# Changing a nanobody against a MerR-family regulator

The target is a MerR-family transcriptional regulator from Sutterella parvirubra, possibly just one domain of it: MKPNDRTDAMRIRELADRTGHTPETIRYYEKVGLLNPAVRELGNNYRQYGAEHVARLAFIRRCRSLDMALDEIRTLLTALAEDGEGCCADPAHAAHAPHAPHQAAEAAHALVAKHLAEVDRRIEDLLALKGDLEAVAHRCGGDHEGHPCGILEELRSPK

The binder is a nanobody (VHH), which starts as: EVQLVESGGGLVQPGGSLRLSCAASGRTFGTYDMGWFRQAPGKGRELVASIERNGKISYYPDSVEGRFTISRDNAKRMVYLQMNSLRAEDTAVYYCAALGRYFDPGEAAYWGQGTQVTVSS

Here is the predicted structure of the unmutated complex.
């Protein structure tokens, strides 16, 4: 088997197509430090990307789907790199690693706990709104017994 | 879910400055990364600045870096674009945008109506 495999190196347009990002987004992530810089081969000034860039973009997308800010993702990536300097630090290459990163696990736990607490607060607010609506509905929801509609009276209230 | 209204566009001479404002309404403004895009005649929209929801990270393409500054005030639900050292090639319609939670940072979930910036002597 020859070691040269063209699928290991790609330019920014191909990386974008493979990962469902735009080239602008990829350059953005490079500029803000979330994506490792491309390697320039052969002195032709074109950037070359590899499988680790594909895996990093997938990791960032998963973090973003959990509503993490980019600064929080950078913190997590830094902790992963520091924990794994004796083995693969890239989450995509950490499969089957025999030991868990300690700093990255602590950072990930803290970030998830922070976002869970925010979600819990939002759920509490929505449950309070639901309770308010149920109370208003029950003022009219039974029978009227000759009384005005309580929902309309509540909505017409100047408070 | 988010409504965006831009203001501050106008005519300015080369080398001049202009500040765009974007007023946002809607409960979820603080959960969006925000951006400014522009569209020159005959061209597609391009991102010229973005700022993440907590305000800690901003991005600029090379064409405007050092001249444009994005900022946000979550308490007032405002996004701003300070444009300095304006050039004729900055002439475009400028759009404020809320970037989607599940979209790339360069793609918008909600758009404003746009404000015209014209750089001409």
């Amino acid at each position: 088997m020859k070691p040269n495999d063209r699928t290991d190196a790609m330019r920014i347009r191909e990386l974008a197509d493979r990962t469902g990002h735009t080239p602008e987004t990829i350059r953005y992530y490079e500029k803000v430090g979330l994506l490792n810089p491309a390697v320039r081969e052969l002195g032709n000034n074109y950037r070359q990307y590899g499988a680790e860039h594909v895996a990093r973009l997938a990791f960032i997308r998963r973090c973003r789907s959990l509503d993490m800010a980019l600064d929080e993702i950078r913190t997590l990536l830094t902790a992963l790199a520091e924990d794994g300097e004796g083995c693969c630090a890239d989450p995509a290459h950490a499969a089957h690693a025999p030991h868990a990163p300690h700093q990255a696990a602590e950072a990930a736990h803290a970030l998830v706990a922070k976002h869970l607490a925010e979600v819990d607060r939002r759920i509490e607010d929505l449950l309070a709104l639901k309770g308010d609506l149920e109370a208003v509905a029950h003022r009219c929801g039974g029978d009227h017994e000759g009384h005005p509609c309580g929902i309309l009276e509540e909505l017409r209230s100047p408070k | 879910e988010v409504q965006l209204v831009e203001s501050g566009g106008g005519l300015v001479q080369p080398g001049g400055s202009l500040r765009l404002s974007c007023a946002a309404s809607g409960r979820t403004f603080g959960t969006y990364d925000m951006g400014w895009f522009r569209q020159a005649p005959g061209k597609g929209r391009e991102l010229v600045a973005s700022i993440e929801r907590n305000g800690k990270i901003s991005y600029y393409p090379d064409s405007v870096e050092g001249r444009f500054t994005i900022s946000r005030d979550n308490a007032k639900r405002m996004v701003y674009l300070q444009m300095n050292s304006l050039r004729a090639e900055d002439t475009a319609v400028y759009y404020c945008a809320a970037l989607g939670r599940y979209f790339d940072p360069g793609e918008a979930a909600y758009w404003g109506q746009g404000t015209q910036v014209t750089v001409s002597s």

The site is mostly helical, mixing aromatic and aliphatic target residues (Y28, Y29, V32, L70) with charged ones (E24, K31, R64, D71, E72, R74). Loops contribute G20 to T22, L34 and D67 to A69. Numbering runs sequentially along each chain, without an antibody scheme.

Every structure and binding outcome here is computed, not measured. Each mutant is made from, and compared with, the best design so far, called the parent sequence.

## Y to G at position 59

This change removes a ring from the binder's CDR2. The starting design has no reliable placement on the target, so Y59 has no known partners. The mutant ranks lower and is dropped. It is also unplaced, leaving no contacts to explain why.

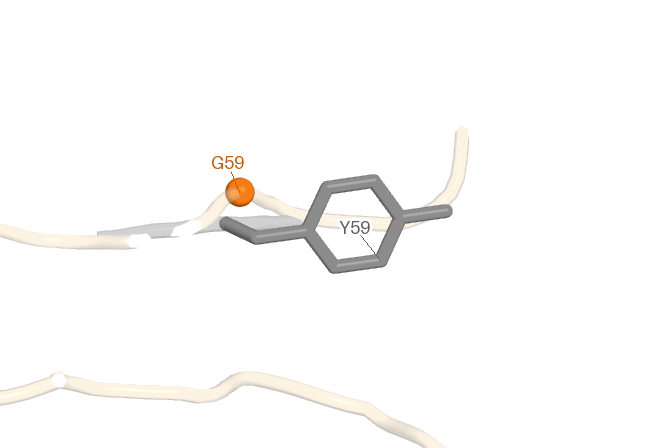
Y to G at position 59, with no target residue near enough to draw; close-ups show old side chains in gray, new ones in orange and target residues in blue. Each close-up shows one of several predicted models, with close polar atoms joined by dashes; the text follows the consensus of the predictions, so the two can differ.

## E to F at position 52, R to S at position 101

Two charged binder residues, in CDR2 and CDR3, become neutral; neither has established contacts. The predicted effect is negative, and the parent sequence stays. The complex remains uncertain, and neither change can be singled out.

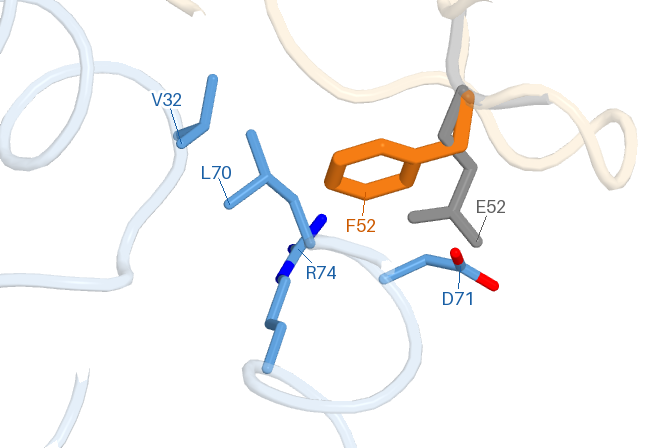
E to F at position 52, near target V32, L70, D71 and R74.

## D to F at position 104

A CDR3 carboxylate with no known partner gives way to an aromatic ring. Predicted binding is greatly improved, and this mutant becomes the parent sequence. The nanobody now has a defined placement, with F104 against target T25 and Y28. The ring probably covers this patch more easily than aspartate, which is costly to remove from water and might be repelled by target E24.

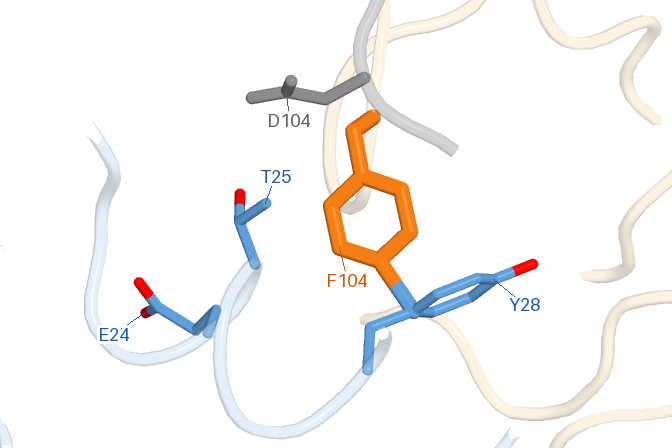
D to F at position 104, near target E24, T25 and Y28.

## E to L at position 52, F to D at position 104

Binder E52 forms a salt bridge with target R74, while F104 rests on target T25 and Y28. The mutant ranks far lower and is discarded. Its placement is uncertain. Restoring aspartate could account for that alone, so little is learned about leucine.

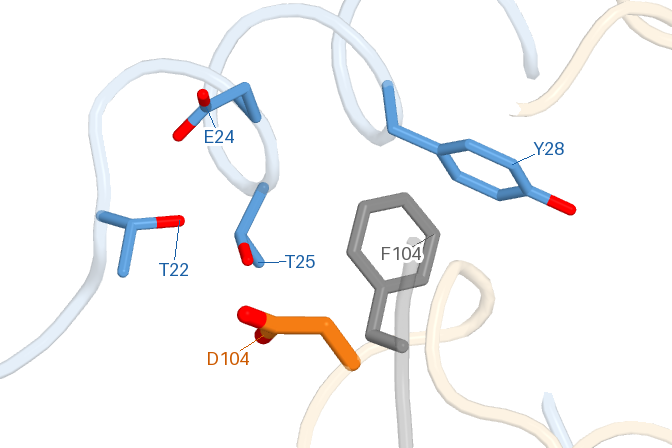
F to D at position 104, overlaid near target T22, E24, T25 and Y28.

## E to W at position 52

A large indole replaces the binder glutamate paired with target R74. This is a much poorer predicted binder and is not kept. No dependable arrangement emerges; in this background, tryptophan apparently fails to make up for the lost salt bridge.

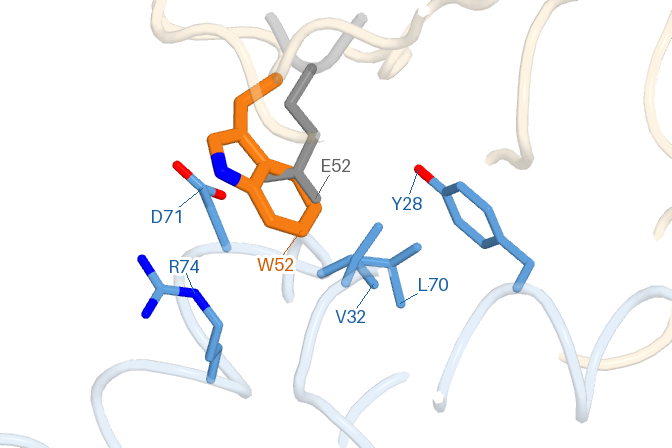
E to W at position 52, among target Y28, V32, L70, D71 and R74.

## G to F at position 106

Binder G106, in CDR3, makes no consistent contact with the target. Adding a ring is predicted to impair binding severely, so glycine stays. The docking becomes uncertain, perhaps because the loop cannot accommodate the bulk in this parent sequence.

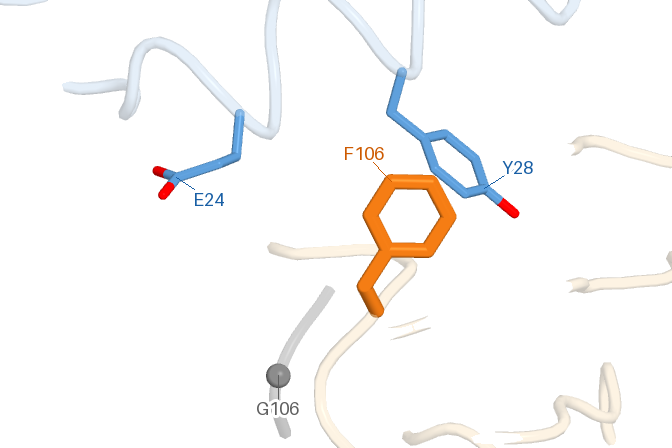
G to F at position 106, overlaid near target E24 and Y28.

## Y to Q at position 102, F to N at position 104

Two CDR3 rings become amides. Binder Y102 lies against target R64 and S65, and F104 against target T25 and Y28. Predicted binding is sharply reduced, and the mutant is set aside. It has no settled position, plausibly through lost nonpolar surface, though the two changes cannot be separated.

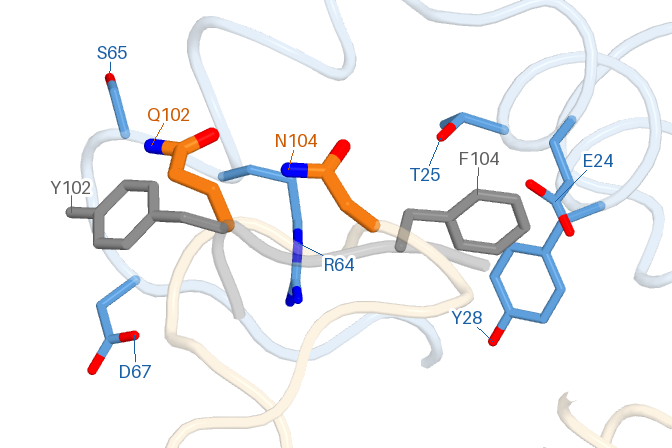
Y to Q at position 102 and F to N at position 104, with target T25, Y28, R64 and S65.

## S to G at position 58

Binder S58, in CDR2, only grazes target V32. The glycine mutant ranks much lower and is dropped. So slight a contact does not explain why the placement is lost; glycine may make the backbone too flexible.

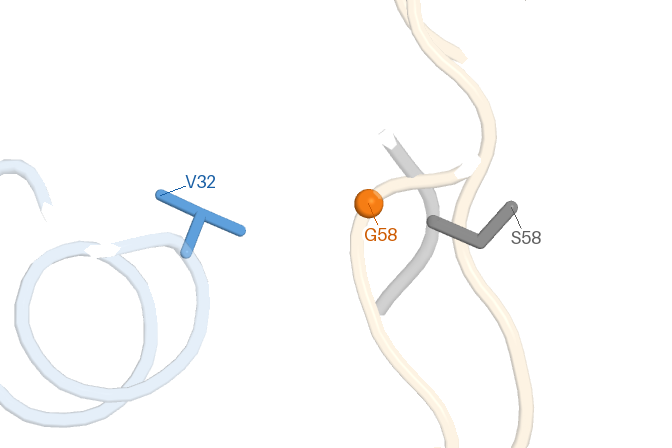
S to G at position 58, beside target V32.

## Y to Q at position 59

Binder Y59 now leans on target Y28 and K31. With glutamine, the predicted effect is strongly negative, so tyrosine remains. The binding mode is no longer clear. A flat ring probably suits the neighboring tyrosine and lysine's hydrocarbon stem better than a flexible amide does.

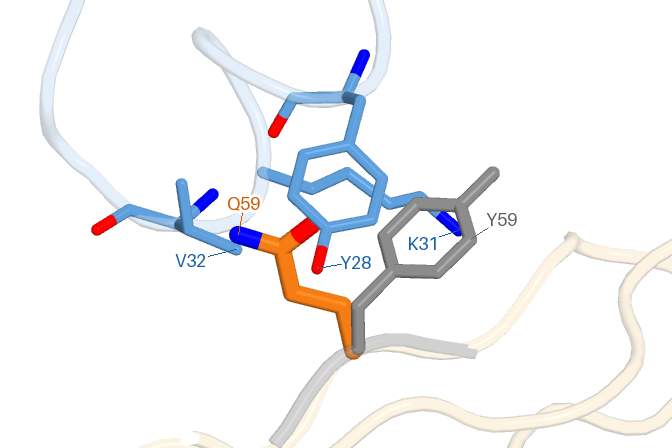
Y to Q at position 59, overlaid near target Y28, K31 and V32.

## Y to R at position 59, F to W at position 104

Both binder rings touch target Y28, with Y59 also reaching K31 and F104 reaching T25. The mutant is a far poorer predicted binder and goes no further. It cannot be placed reliably. Arginine might repel target K31, or tryptophan might be too large; neither is tested alone.

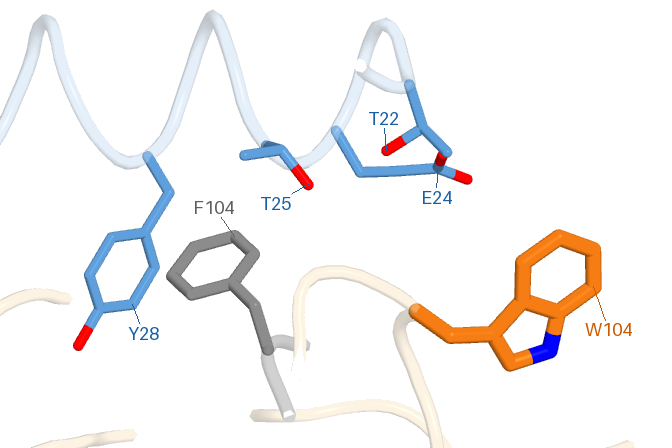
F to W at position 104, overlaid near target T22, E24, T25 and Y28.

## I to V at position 57

Binder I57, in CDR2, sits against target V32 and R74, and valine is one carbon smaller. Predicted binding is greatly reduced, so the parent sequence stands. The placement dissolves, a larger response than the contacts explain.

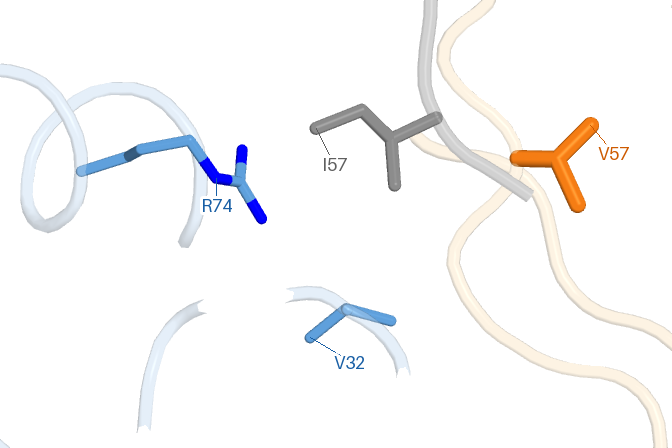
I to V at position 57, overlaid near target V32 and R74.

## E to W at position 52, S to T at position 58

Binder E52 pairs with target R74, and S58 brushes target V32. Together, the changes are predicted to improve binding, and both enter the parent sequence.

W52 hydrogen-bonds to target Y28 and nestles among V32, L34, L70, D71 and R74, while T58 still just skims V32. The indole seems to fill a largely hydrophobic hollow. Since tryptophan alone ranked far lower, threonine may enable that fit, perhaps by stiffening the backbone through its branched side chain.

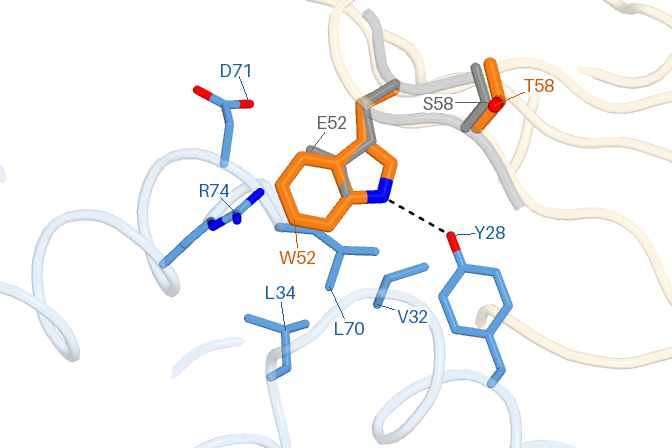
E to W at position 52 and S to T at position 58, with target Y28, V32, L34, L70, D71 and R74.

## R to H at position 53, R to S at position 101

Binder R53, in CDR2, touches target A69 and forms salt bridges with D71 and E72, despite the like charge of target K114 nearby. Binder R101 forms a salt bridge with target D67 and a backbone hydrogen bond to target R64. The mutant ranks far lower, and both arginines stay. No trustworthy complex emerges, probably because this acidic stretch loses its positive partners, though each arginine's share is unknown.

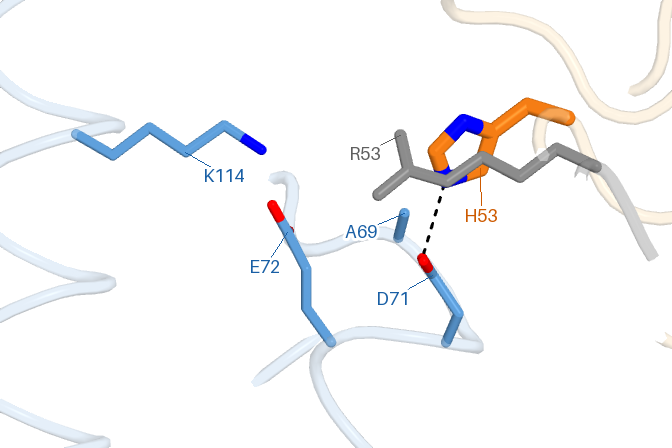
R to H at position 53, near target A69, D71, E72 and K114.

## G to F at position 106, alongside W52 and T58

Binder G106 still has no steady partner. The mutant is a better predicted binder and becomes the parent sequence. F106 lies against target E24 and Y28, and binder R101 gains contacts with target A69 and the backbone of D67. The same change ranked far lower earlier, so W52 and T58 may seat the nanobody in a way that lets this ring reach the helix.

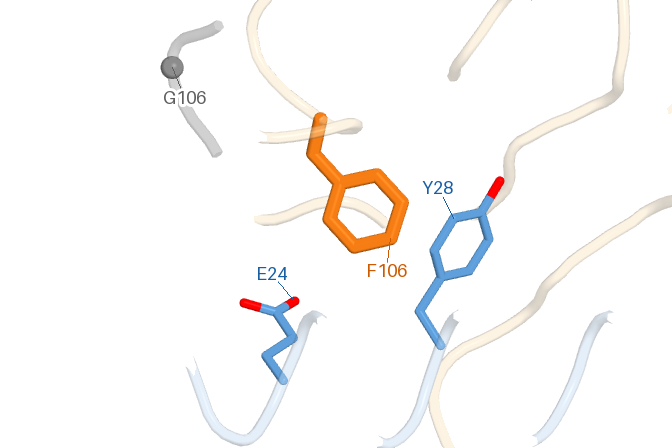
G to F at position 106, near target E24 and Y28.

## W to E at position 52

Binder W52 hydrogen-bonds to target Y28 and fills the space by V32, L34, L70, D71 and R74. Restoring glutamate has a large negative predicted effect, so tryptophan is retained.

The nanobody shifts, and binder R53 trades its salt bridge with target D71 for one with D67. E52 touches target A69 and hydrogen-bonds to the backbone of L70 and D71, but sits near D71's like charge. With T58 and F106 present, the indole appears to be a real anchor.

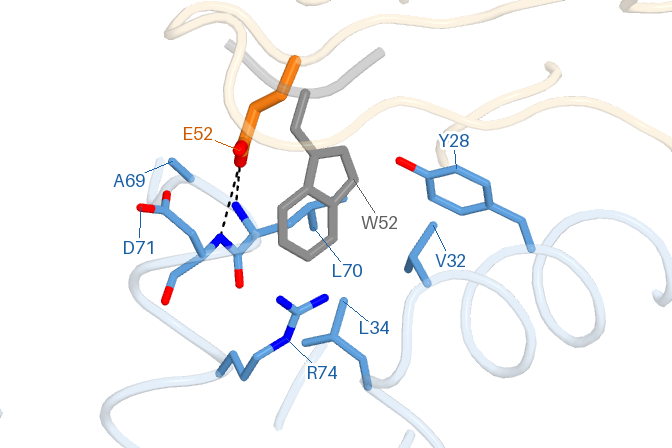
W to E at position 52, among target Y28, V32, L34, A69, L70, D71 and R74.

## Y to G at position 102

Binder Y102 now contacts the target through a backbone hydrogen bond to R64. Predicted binding is essentially unchanged, and the parent sequence is kept. Glycine preserves that bond, suggesting the ring adds little here, although binder F104 loses touch with target T22.

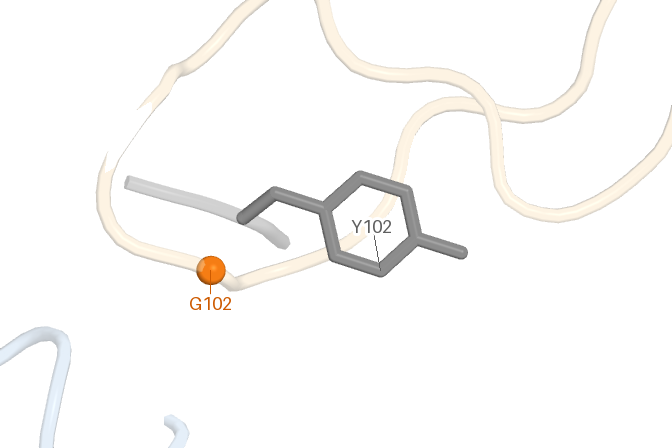
Y to G at position 102, with no target residue near enough to draw.

## I to T at position 57

Binder I57 rests against target V32 and R74. The threonine mutant ranks about the same and is not adopted. T57 keeps the V32 contact and hydrogen-bonds to R74, which may offset the lost hydrophobic surface. Valine lacks that hydroxyl, but it was also tried in a different background.

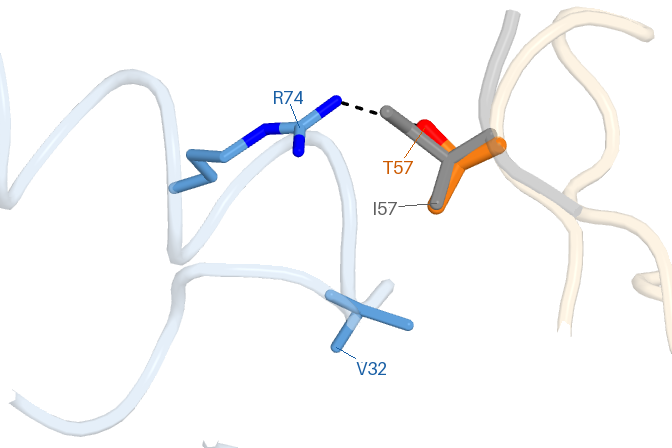
I to T at position 57, beside target V32 and R74.

## What the target wants from a binder

The best design carries W52, T58, F104 and F106: EVQLVESGGGLVQPGGSLRLSCAASGRTFGTYDMGWFRQAPGKGRELVASIWRNGKITYYPDSVEGRFTISRDNAKRMVYLQMNSLRAEDTAVYYCAALGRYFFPFEAAYWGQGTQVTVSS

It ranks far higher than the start, though its predicted interface is only moderately certain.

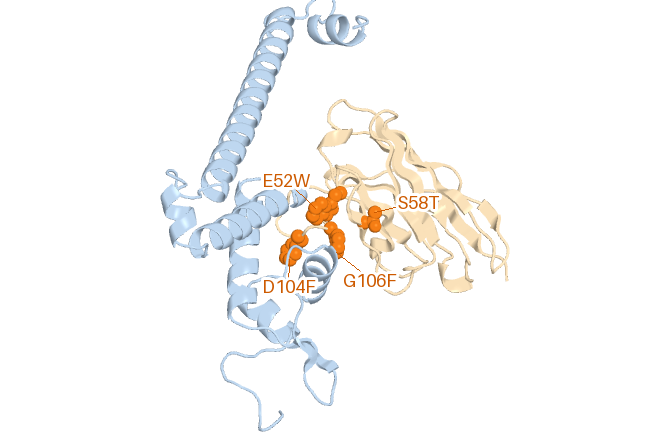
The whole final complex, with the target in pale blue, the binder in pale orange and side chains differing from the start as orange spheres.

The predictions favor rings around target Y28. Binder W52, accompanied by T58, fills the hollow by target V32, L34 and L70; Y59 covers target Y28 and K31; and F106 covers target E24 and Y28. Phenylalanine is also favored at binder position 104, which ends up against target T22, while binder P105 meets target T25, Y28 and Y29.

The models also favor keeping the binder's R53 and R101 opposite target D71, E72 and D67. In the final background, binder position 57 accepts isoleucine or threonine, and position 102 seems to need only its backbone.

The predictions argue against aspartate at binder position 104, glycine at 58, glycine or glutamine at 59, and a return to glutamate at 52. Valine at 57 fared poorly in its one test. W52 and F106 each ranked far lower before helping in another background, so a change is best judged together with the rest of the sequence.